Engineer: The target is a fungal SCP2 domain-containing protein.

Target sequence: MPDLKVEGVESSVIFEMIATEFEKMPEAEKKAQMKKVNGIFQLNVKGSSGKEGQWTIDFKKEGKVYKGPAKPKADVIINMEDKVFKDLADGKLNGQKAFMSGKLKVKGNMMLATKLDVLLKGAKAKL

Starting minibinder: SNNDREEGLLFLLGIMGFMYPVLSNRRMQRRVLRMSDREMRRILRRQGFSPSQIRFFLRLFRRIKRRIRSQ

The predicted pose of the binder on its target:
């Protein structure tokens, strides 16, 4: 199991979980997931300590999750701080405000913050 | 296509937006532990995710619950 943890970046555990579950997936299921996701995503995350982590989720060509920048090139680059997701969980911030304020930067789609907020609110309503 | 890529991005953001708060928030942890796979599947279907996306999300959902229980 690859070690994707970065000291001081709490979200790094999520990348390890994603990598682990993808590695355990049967090949046919992997291929189906890659076809649906069809993207190489690079995530640059700044932890609350000021430490930074960088991960690539390649669900397009290699079917891998790894530390570092996409090789050769990401389809999407996401820049964010760990604190943003903590604030979302605590109700101190909503997804739309995070996106509009630049605290969650995803190229090209304002509607993504709204869709994320709807997803989070739907899950809370059932809890 | 651009639509497929956007759907993949939404899926990734949905995973992170769900899992990250659960890692850092005890109230959310307690709520997640009470939620069944069936309830989570219903939410994911309502959000428009494909069967394969839902299956992968549920693997992560079960994994994060195991992590919480081991704490």
């Amino acid at each position: 199991m690859p070690d994707l943890k970065v000291e001081g970046v709490e979200s790094s555990v999520i990348f390890e979980m994603i990598a682990t579950e993808f590695e355990k997936m049967p090949e046919a299921e992997k291929k189906a997931q890659m076809k649906k996701v069809n993207g190489i995503f690079q995530l640059n995350v700044k932890g609350s300590s000021g430490k930074e982590g960088q991960w690539t989720i390649d669900f397009k060509k290699e079917g891998k999750v790894y530390k570092g920048p996409a090789k050769p090139k990401a389809d999407v680059i996401i820049n964010m701080e760990d604190k943003v997701f903590k604030d979302l969980a605590d109700g101190k911030l909503n997804g739309q405000k995070a996106f509009m304020s630049g605290k969650l930067k995803v190229k090209g789609n304002m509607m993504l913050a709204t869709k994320l907020d709807v997803l989070l609110k739907g899950a809370k309503a059932k809890l | 296509s651009n639509n497929d890529r956007e759907e993949g991005l939404l899926f990734l953001l949905g995973i992170m937006g769900f899992m990250y708060p659960v890692l850092s928030n005890r109230r959310m942890q307690r709520r997640v532990l009470r939620m069944s796979d069936r309830e989570m599947r219903r939410i994911l279907r309502r959000q428009g995710f494909s069967p394969s996306q839902i299956r992968f999300f549920l693997r992560l959902f079960r994994r994060i619950k195991r992590r919480i229980r081991s704490q």

Analyst: All structures and binding outcomes here are computed rather than measured.

Engineer: The first trial combines binder mutations Arg5→Asn, Tyr20→Phe and Arg59→His. Arg5 salt-bridges target Asp75, Arg59 pairs with target Glu21 and Glu29, and Tyr20 sits against a patch including target Glu10, Asp82 and Lys86. Beneficial, detrimental or neutral?

Analyst: Detrimental, as predicted. Asn5 hydrogen-bonds to the backbone of target Asn38, but those salt bridges vanish and Phe20 loses the charged neighbours. Any of these losses could contribute.

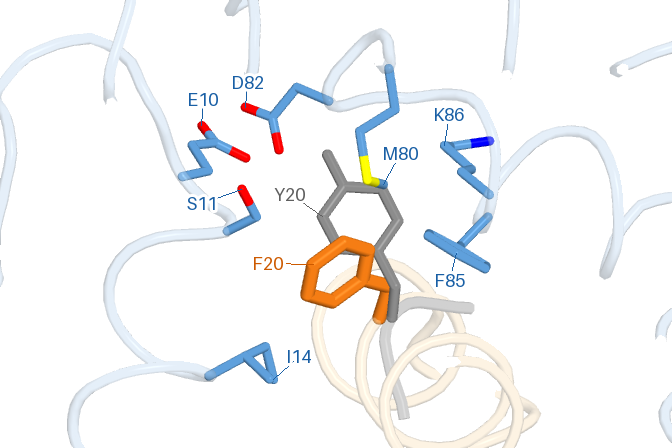
Tyr20→Phe, old side chain gray and new orange, with target residues including Glu10, Asp82 and Lys86 in blue. Each close-up shows one of several predicted models, with close polar atoms joined by dashes; some don't hold up in repeat predictions, and the text doesn't count them.

Engineer: Do Phe11→Lys, Tyr20→Phe and Val32→Ala improve binding? Tyr20 occupies that patch, while Phe11 and Val32 only graze target Gln33 and Leu127, respectively.

Analyst: No, predicted binding is far worse than the start. No reliable pose emerges, so contacts cannot explain why.

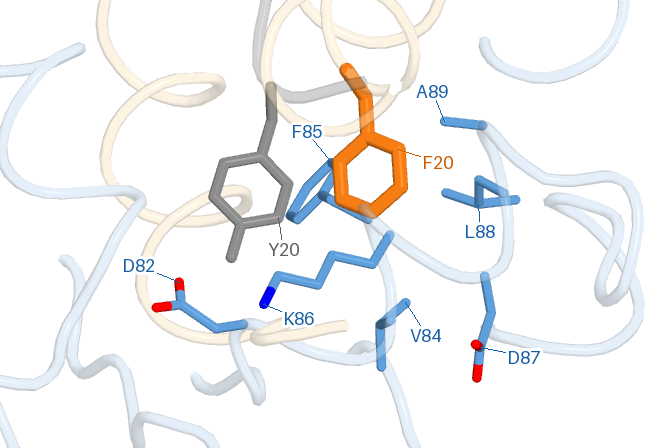
Tyr20→Phe laid onto the earlier pose, near target Asp82, Phe85 and Lys86.

Engineer: Do Leu12→Phe, Leu60→Lys and Arg63→Ala hurt? Leu12 meets target Phe41, Leu43 and Ile57, Leu60 covers target Met17 and Ile18, and Arg63 salt-bridges target Glu21.

Analyst: Yes, predicted binding falls sharply, and the binder's placement is uncertain. Crowding, a charge on a hydrophobic patch and a missing salt bridge are all possible causes.

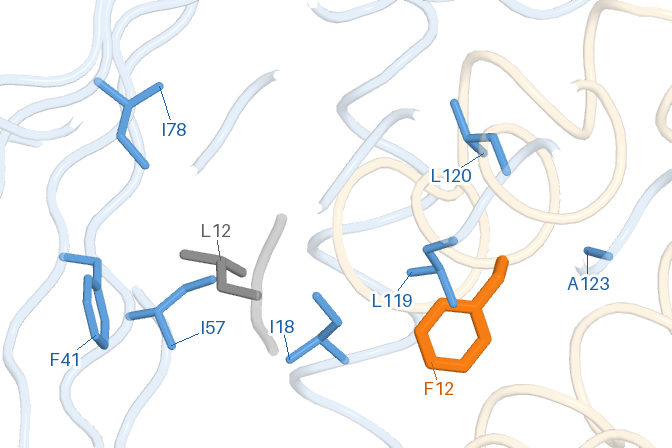
Leu12→Phe laid onto the earlier pose, near target Phe41, Ile57 and Ile78.

Engineer: With Arg5→Asn, Phe49→Trp and Arg59→Asn, does the binder hold on differently? The arginines make their salt bridges, and loop residue Phe49 touches target Leu119.

Analyst: Yes, its modelled hold weakens. Asn5 again bonds to target Asn38, but both arginines' bridges go and Trp49 finds no steady partner, plausibly outweighing that gain.

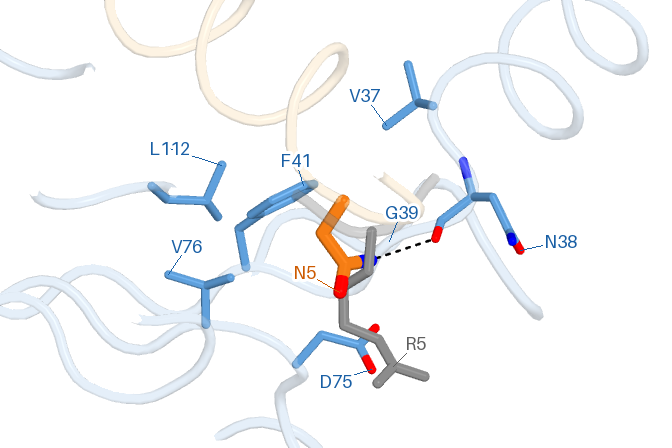
Arg5→Asn beside target Asn38, Phe41 and Asp75.

Engineer: Do Gly14→Ile and Gly17→Ala give less or more avid binding? In the binder's first helix, Gly14 skims target Leu116 and Leu119, and Gly17 skims target Phe85 and Leu120.

Analyst: More avid, by prediction, so both carry forward. Ala17 rests against target Phe85 and Leu116, while Ile14 only brushes target Leu119. Replacing flexible glycines may fill space and steady the helix.

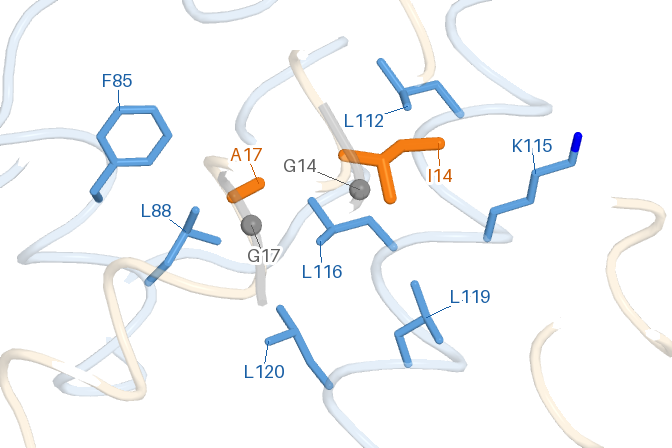
Gly17→Ala and Gly14→Ile with target Phe85, Leu116 and Leu119.

Engineer: Choose a label for Phe56→Tyr with Ile64→Trp: beneficial, detrimental or neutral. In the fourth helix, Phe56 contacts target Ile18, Glu21 and Met25, and Ile64 contacts target Met17.

Analyst: Strongly detrimental in the prediction, with no dependable pose to inspect. The added hydroxyl or bulk may fit poorly against this target helix.

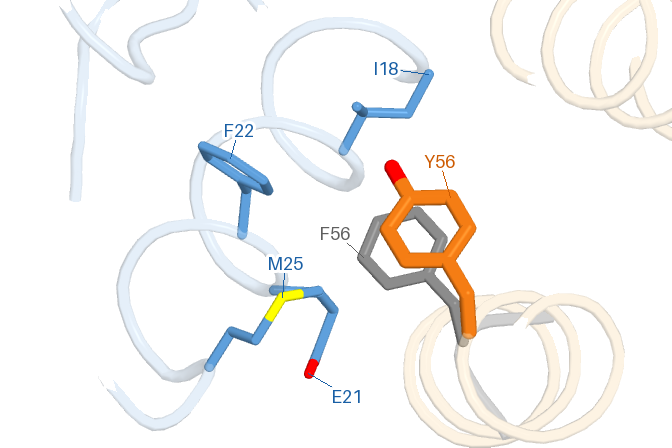
Phe56→Tyr laid onto the earlier pose, near target Ile18, Glu21, Phe22 and Met25.

Engineer: Do Glu6→Trp, Leu44→Phe and Leu60→Phe improve binding? Glu6 hardly reaches target Lys107, Leu44 touches target Leu119, and Leu60 meets target Met17, Ile18 and Glu21.

Analyst: No, computed binding is far worse. Trp6 gains target Val106, Lys107 and Leu112, and Phe44 keeps its partner. But Phe60 loses target Met17, and binder Arg55 its bridge to target Glu29, suggesting that bulk disturbs the fourth helix's fit.

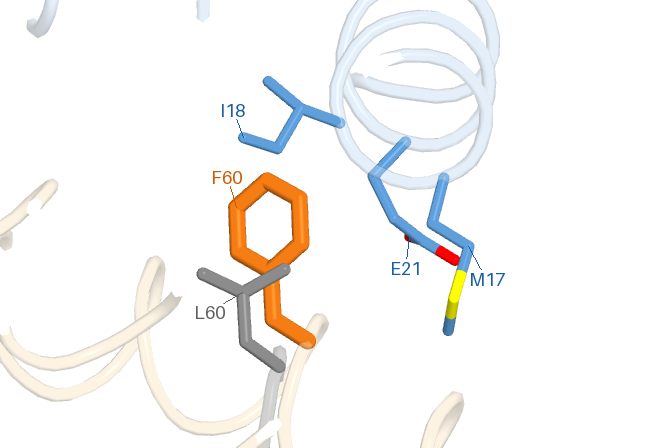
Leu60→Phe with target Met17, Ile18 and Glu21.

Engineer: Do Asp4→Asn, Tyr20→Met and Gln47→Met hurt? Asp4 touches target Lys36, Tyr20 fills its usual patch, and Gln47, in the third helix, touches target Val118.

Analyst: No, they are predicted to help, and all carry forward. Asn4 makes little contact, Met20 keeps most of tyrosine's partners, and Met47 reaches target Leu119 and Ala123. That hydrophobic packing may help, though no mutation is isolated.

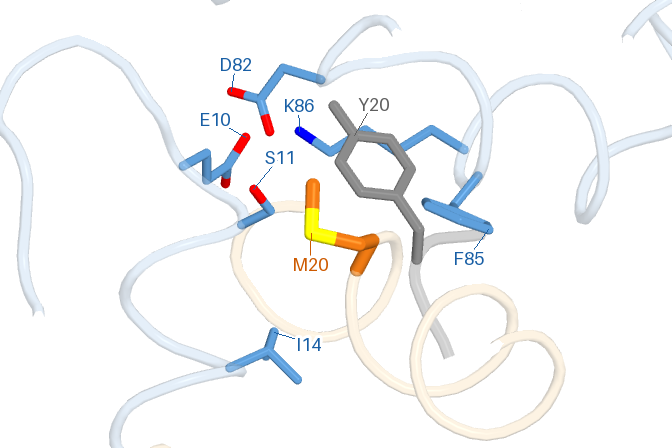
Tyr20→Met among target Glu10, Ser11, Phe85 and Lys86.

Engineer: Do Arg5→Tyr, Met20→Ser and Ser50→Asp change the hold? Arg5 bridges target Asp75, Met20 spans target Glu10, Ser11, Asp82, Phe85 and Lys86, and Ser50 grazes target Lys36.

Analyst: Yes, the predicted hold loosens. Asp50 gains a salt bridge to target Lys36, but Tyr5 cannot keep arginine's. Ser20 retains only target Phe85, adding a backbone hydrogen bond, and is probably too short for this patch.

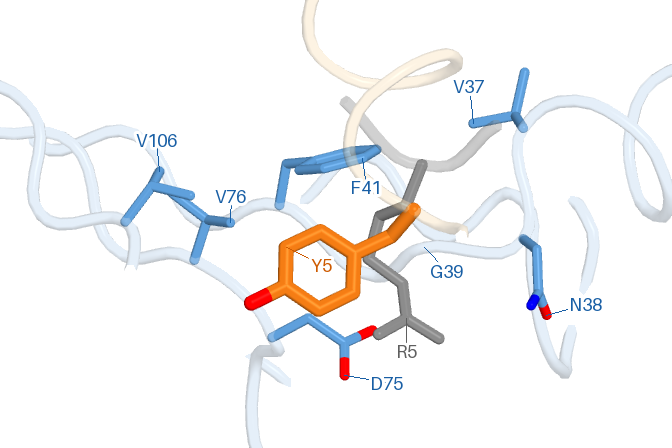
Arg5→Tyr beside target Phe41, Asp75 and Val76.

Engineer: Is Leu9→Phe with Leu13→Phe less or more avid than the best design so far? Leu9 contacts target Ile78, Val106 and Leu112, and Leu13 contacts target Phe85 and Leu116.

Analyst: Less avid, in the model. Phe9 trades target Val106 for Phe41, and Phe13 adds target Met80, Leu88 and Leu104, but binder Glu6 loses a hydrogen bond to target Asn109. Two rings a helical turn apart may crowd the site.

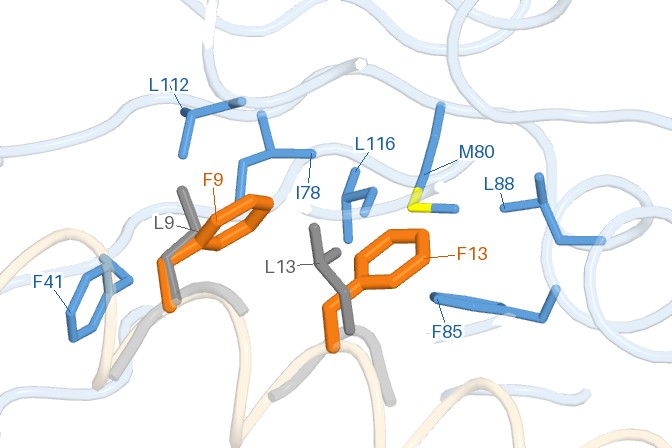
Leu13→Phe and Leu9→Phe among target Phe41, Ile78, Phe85 and Leu116.

Engineer: Are Arg5→Leu and Met16→Phe beneficial, detrimental or neutral? Arg5 bonds with target Asn38 and Asp75, and Met16 touches target Ser11, Ile14, Phe15 and Phe85.

Analyst: Neutral, by prediction, and neither is kept. Leu5 reaches target Met110, and Phe16 adds target Ile18 and Met80. Extra packing may offset the lost polar bonds.

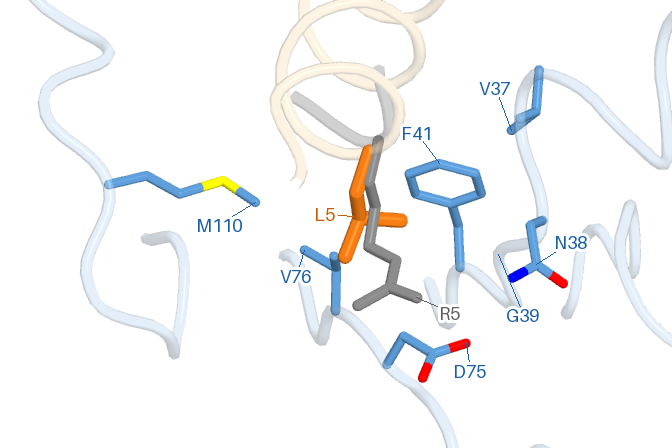
Arg5→Leu with target Phe41, Asp75 and Met110.

Engineer: Do Arg5→Pro, Leu13→Phe and Met47→Leu improve binding? Arg5 makes those bonds but lies near positively charged target Lys60. Leu13 meets target Phe85 and Leu116, and Met47 meets target Leu119 and Ala123.

Analyst: Yes, predicted binding rises, and all three stay. Pro5 rests on target Phe41, Phe13 adds target Ile78, Leu104 and Val106, and Leu47 meets target Gly122 and Ala123. Proline may suit the start of the helix, and Phe13 may fit better when binder position 9 remains leucine.

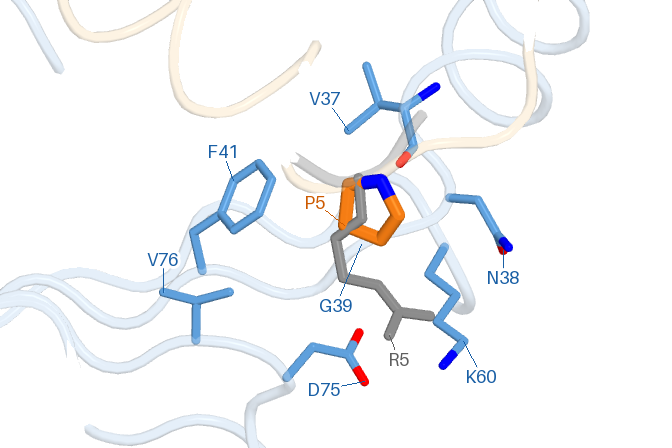
Arg5→Pro with target Phe41, Lys60 and Asp75.

Engineer: Do Pro5→Ala and Ile64→Val hurt? Pro5 sits on target Phe41, and Ile64 scarcely meets target Met17.

Analyst: Yes, predicted binding suffers. Val64 now contacts target Met17, but Ala5 only grazes target Phe41, so losing proline's packing or rigidity may be responsible.

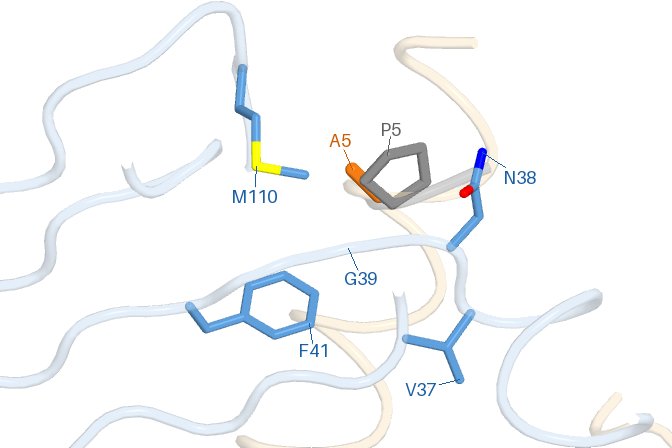
Pro5→Ala near target Val37, Phe41 and Met110.

Engineer: Does the hold change with Pro5→Asn, Ala17→Gly and Met20→Tyr? Pro5 touches target Phe41, Ala17 now only brushes target Phe85, Ala89 and Leu120, and Met20 meets target Glu10, Ser11, Ile14 and Lys86.

Analyst: Yes, the computed hold is far weaker. Asn5 and Gly17 keep similar contacts, and Tyr20 adds target Asp82 and Phe85, so these contacts explain little. Glycine may destabilize the helix.

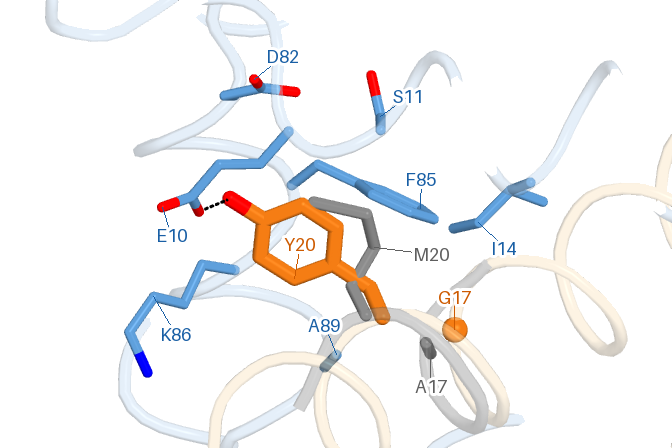
Met20→Tyr and Ala17→Gly with target Asp82, Phe85 and Ala89.

Engineer: Is binding less or more avid with Gly8→Ile, Leu9→Ile and Met20→Tyr? Gly8 skims target Val37 and Phe41, Leu9 contacts target Phe41, Ile78 and Leu112, and Met20 sits as before.

Analyst: Much less avid, by prediction. Ile8 presses on glycine's former neighbours, Ile9 trades target Leu112 for Val106, and Tyr20 reaches target Asp82 and Phe85. The pose shifts, perhaps because the new shapes displace the helix.

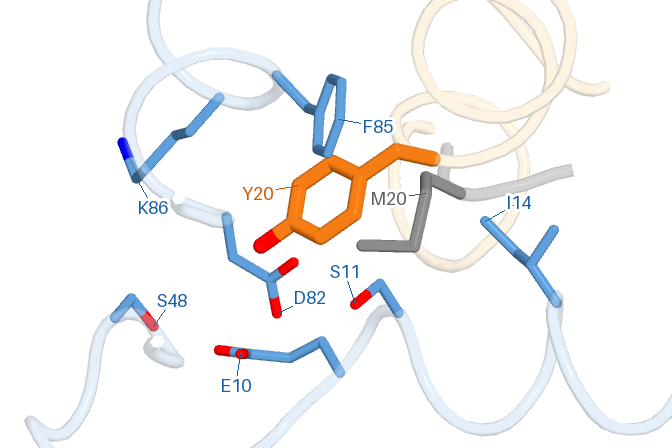
Met20→Tyr among target Glu10, Asp82, Phe85 and Lys86.

Engineer: Label Ile15→Val, Leu47→Tyr and Arg67→Leu as beneficial, detrimental or neutral. Ile15 grazes target Ile14 and Ile18, Leu47 meets target Gly122 and Ala123, and Arg67 touches target Met17 near Lys5.

Analyst: Predicted to be strongly detrimental. Tyr47 hydrogen-bonds to the backbone of target Gly122 and Ala123, Leu67 keeps target Met17, and Val15 has no lasting contact. The new bonds may not repay the disturbed packing.

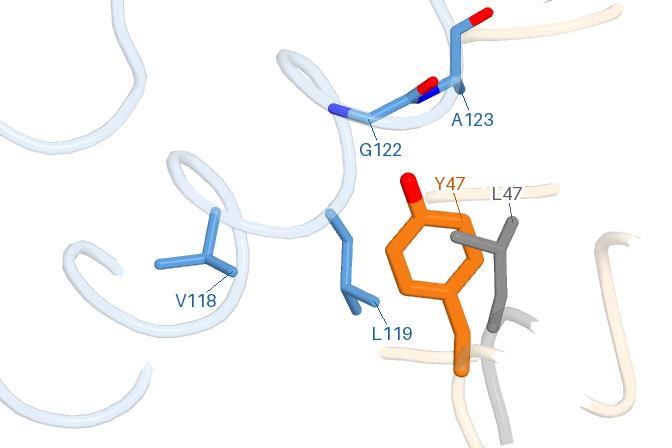
Leu47→Tyr beside target Leu119, Gly122 and Ala123.

Engineer: Do Ser1→Glu, Asn3→Gln and Glu6→Thr improve binding? The first two lightly brush the target around Lys36, while Glu6 hydrogen-bonds to target Asn109 and salt-bridges target Lys115.

Analyst: No, expected binding drops. Glu1 and Gln3 stay peripheral, while Thr6 keeps the hydrogen bond but loses the salt bridge, a plausible cause.

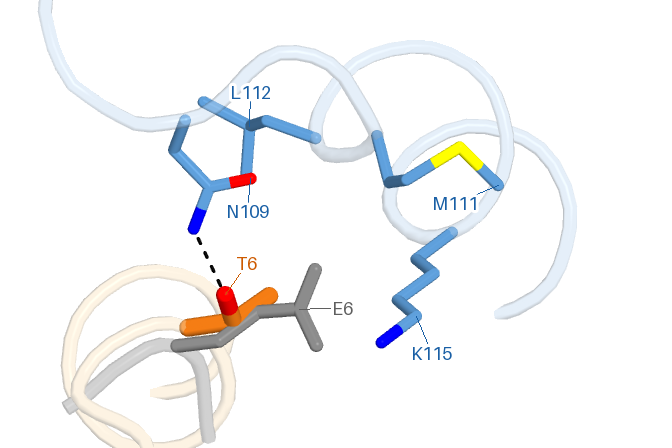
Glu6→Thr with target Asn109, Leu112 and Lys115.

Engineer: Which design is best overall?

Analyst: The one carrying Asp4→Asn, Arg5→Pro, Leu13→Phe, Gly14→Ile, Gly17→Ala, Tyr20→Met and Gln47→Leu. It is predicted to bind far better than the start, with a confidently modelled interface.

Final sequence: SNNNPEEGLLFLFIIMAFMMPVLSNRRMQRRVLRMSDREMRRILRRLGFSPSQIRFFLRLFRRIKRRIRSQ

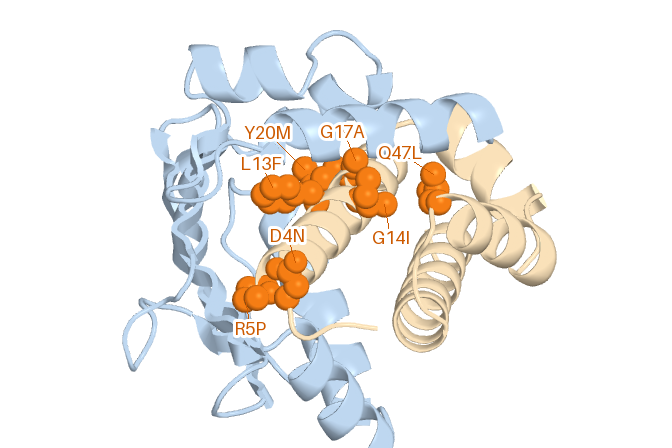
The final complex, target pale blue and binder pale orange, with changed side chains as orange spheres.

Engineer: What does this target want from a binder?

Analyst: The predictions favor a hydrophobic first helix. Binder Pro5, Leu9, Leu12 and Phe13 cover the target's strands, Leu10 and Ile14 meet target Leu119, and Met16 and Met20 meet target Ser11 and Ile14, with alanine at binder position 17. Binder Leu47 rests by target Ala123, and binder Phe56 and Leu60 cover target Ile18. Complementary charges surround this core: binder Glu6 pairs with target Lys115, and the fourth helix's arginines with target Glu21 and Glu29.

Mutations come in groups, so individual effects remain inferences. Still, the predictions disfavor removing those salt bridges, replacing binder Leu9 or Leu60, restoring glycine at 17, or putting serine or an aromatic ring at 20. They favor fit over bulk, since extra contacts often accompany weaker predicted binding.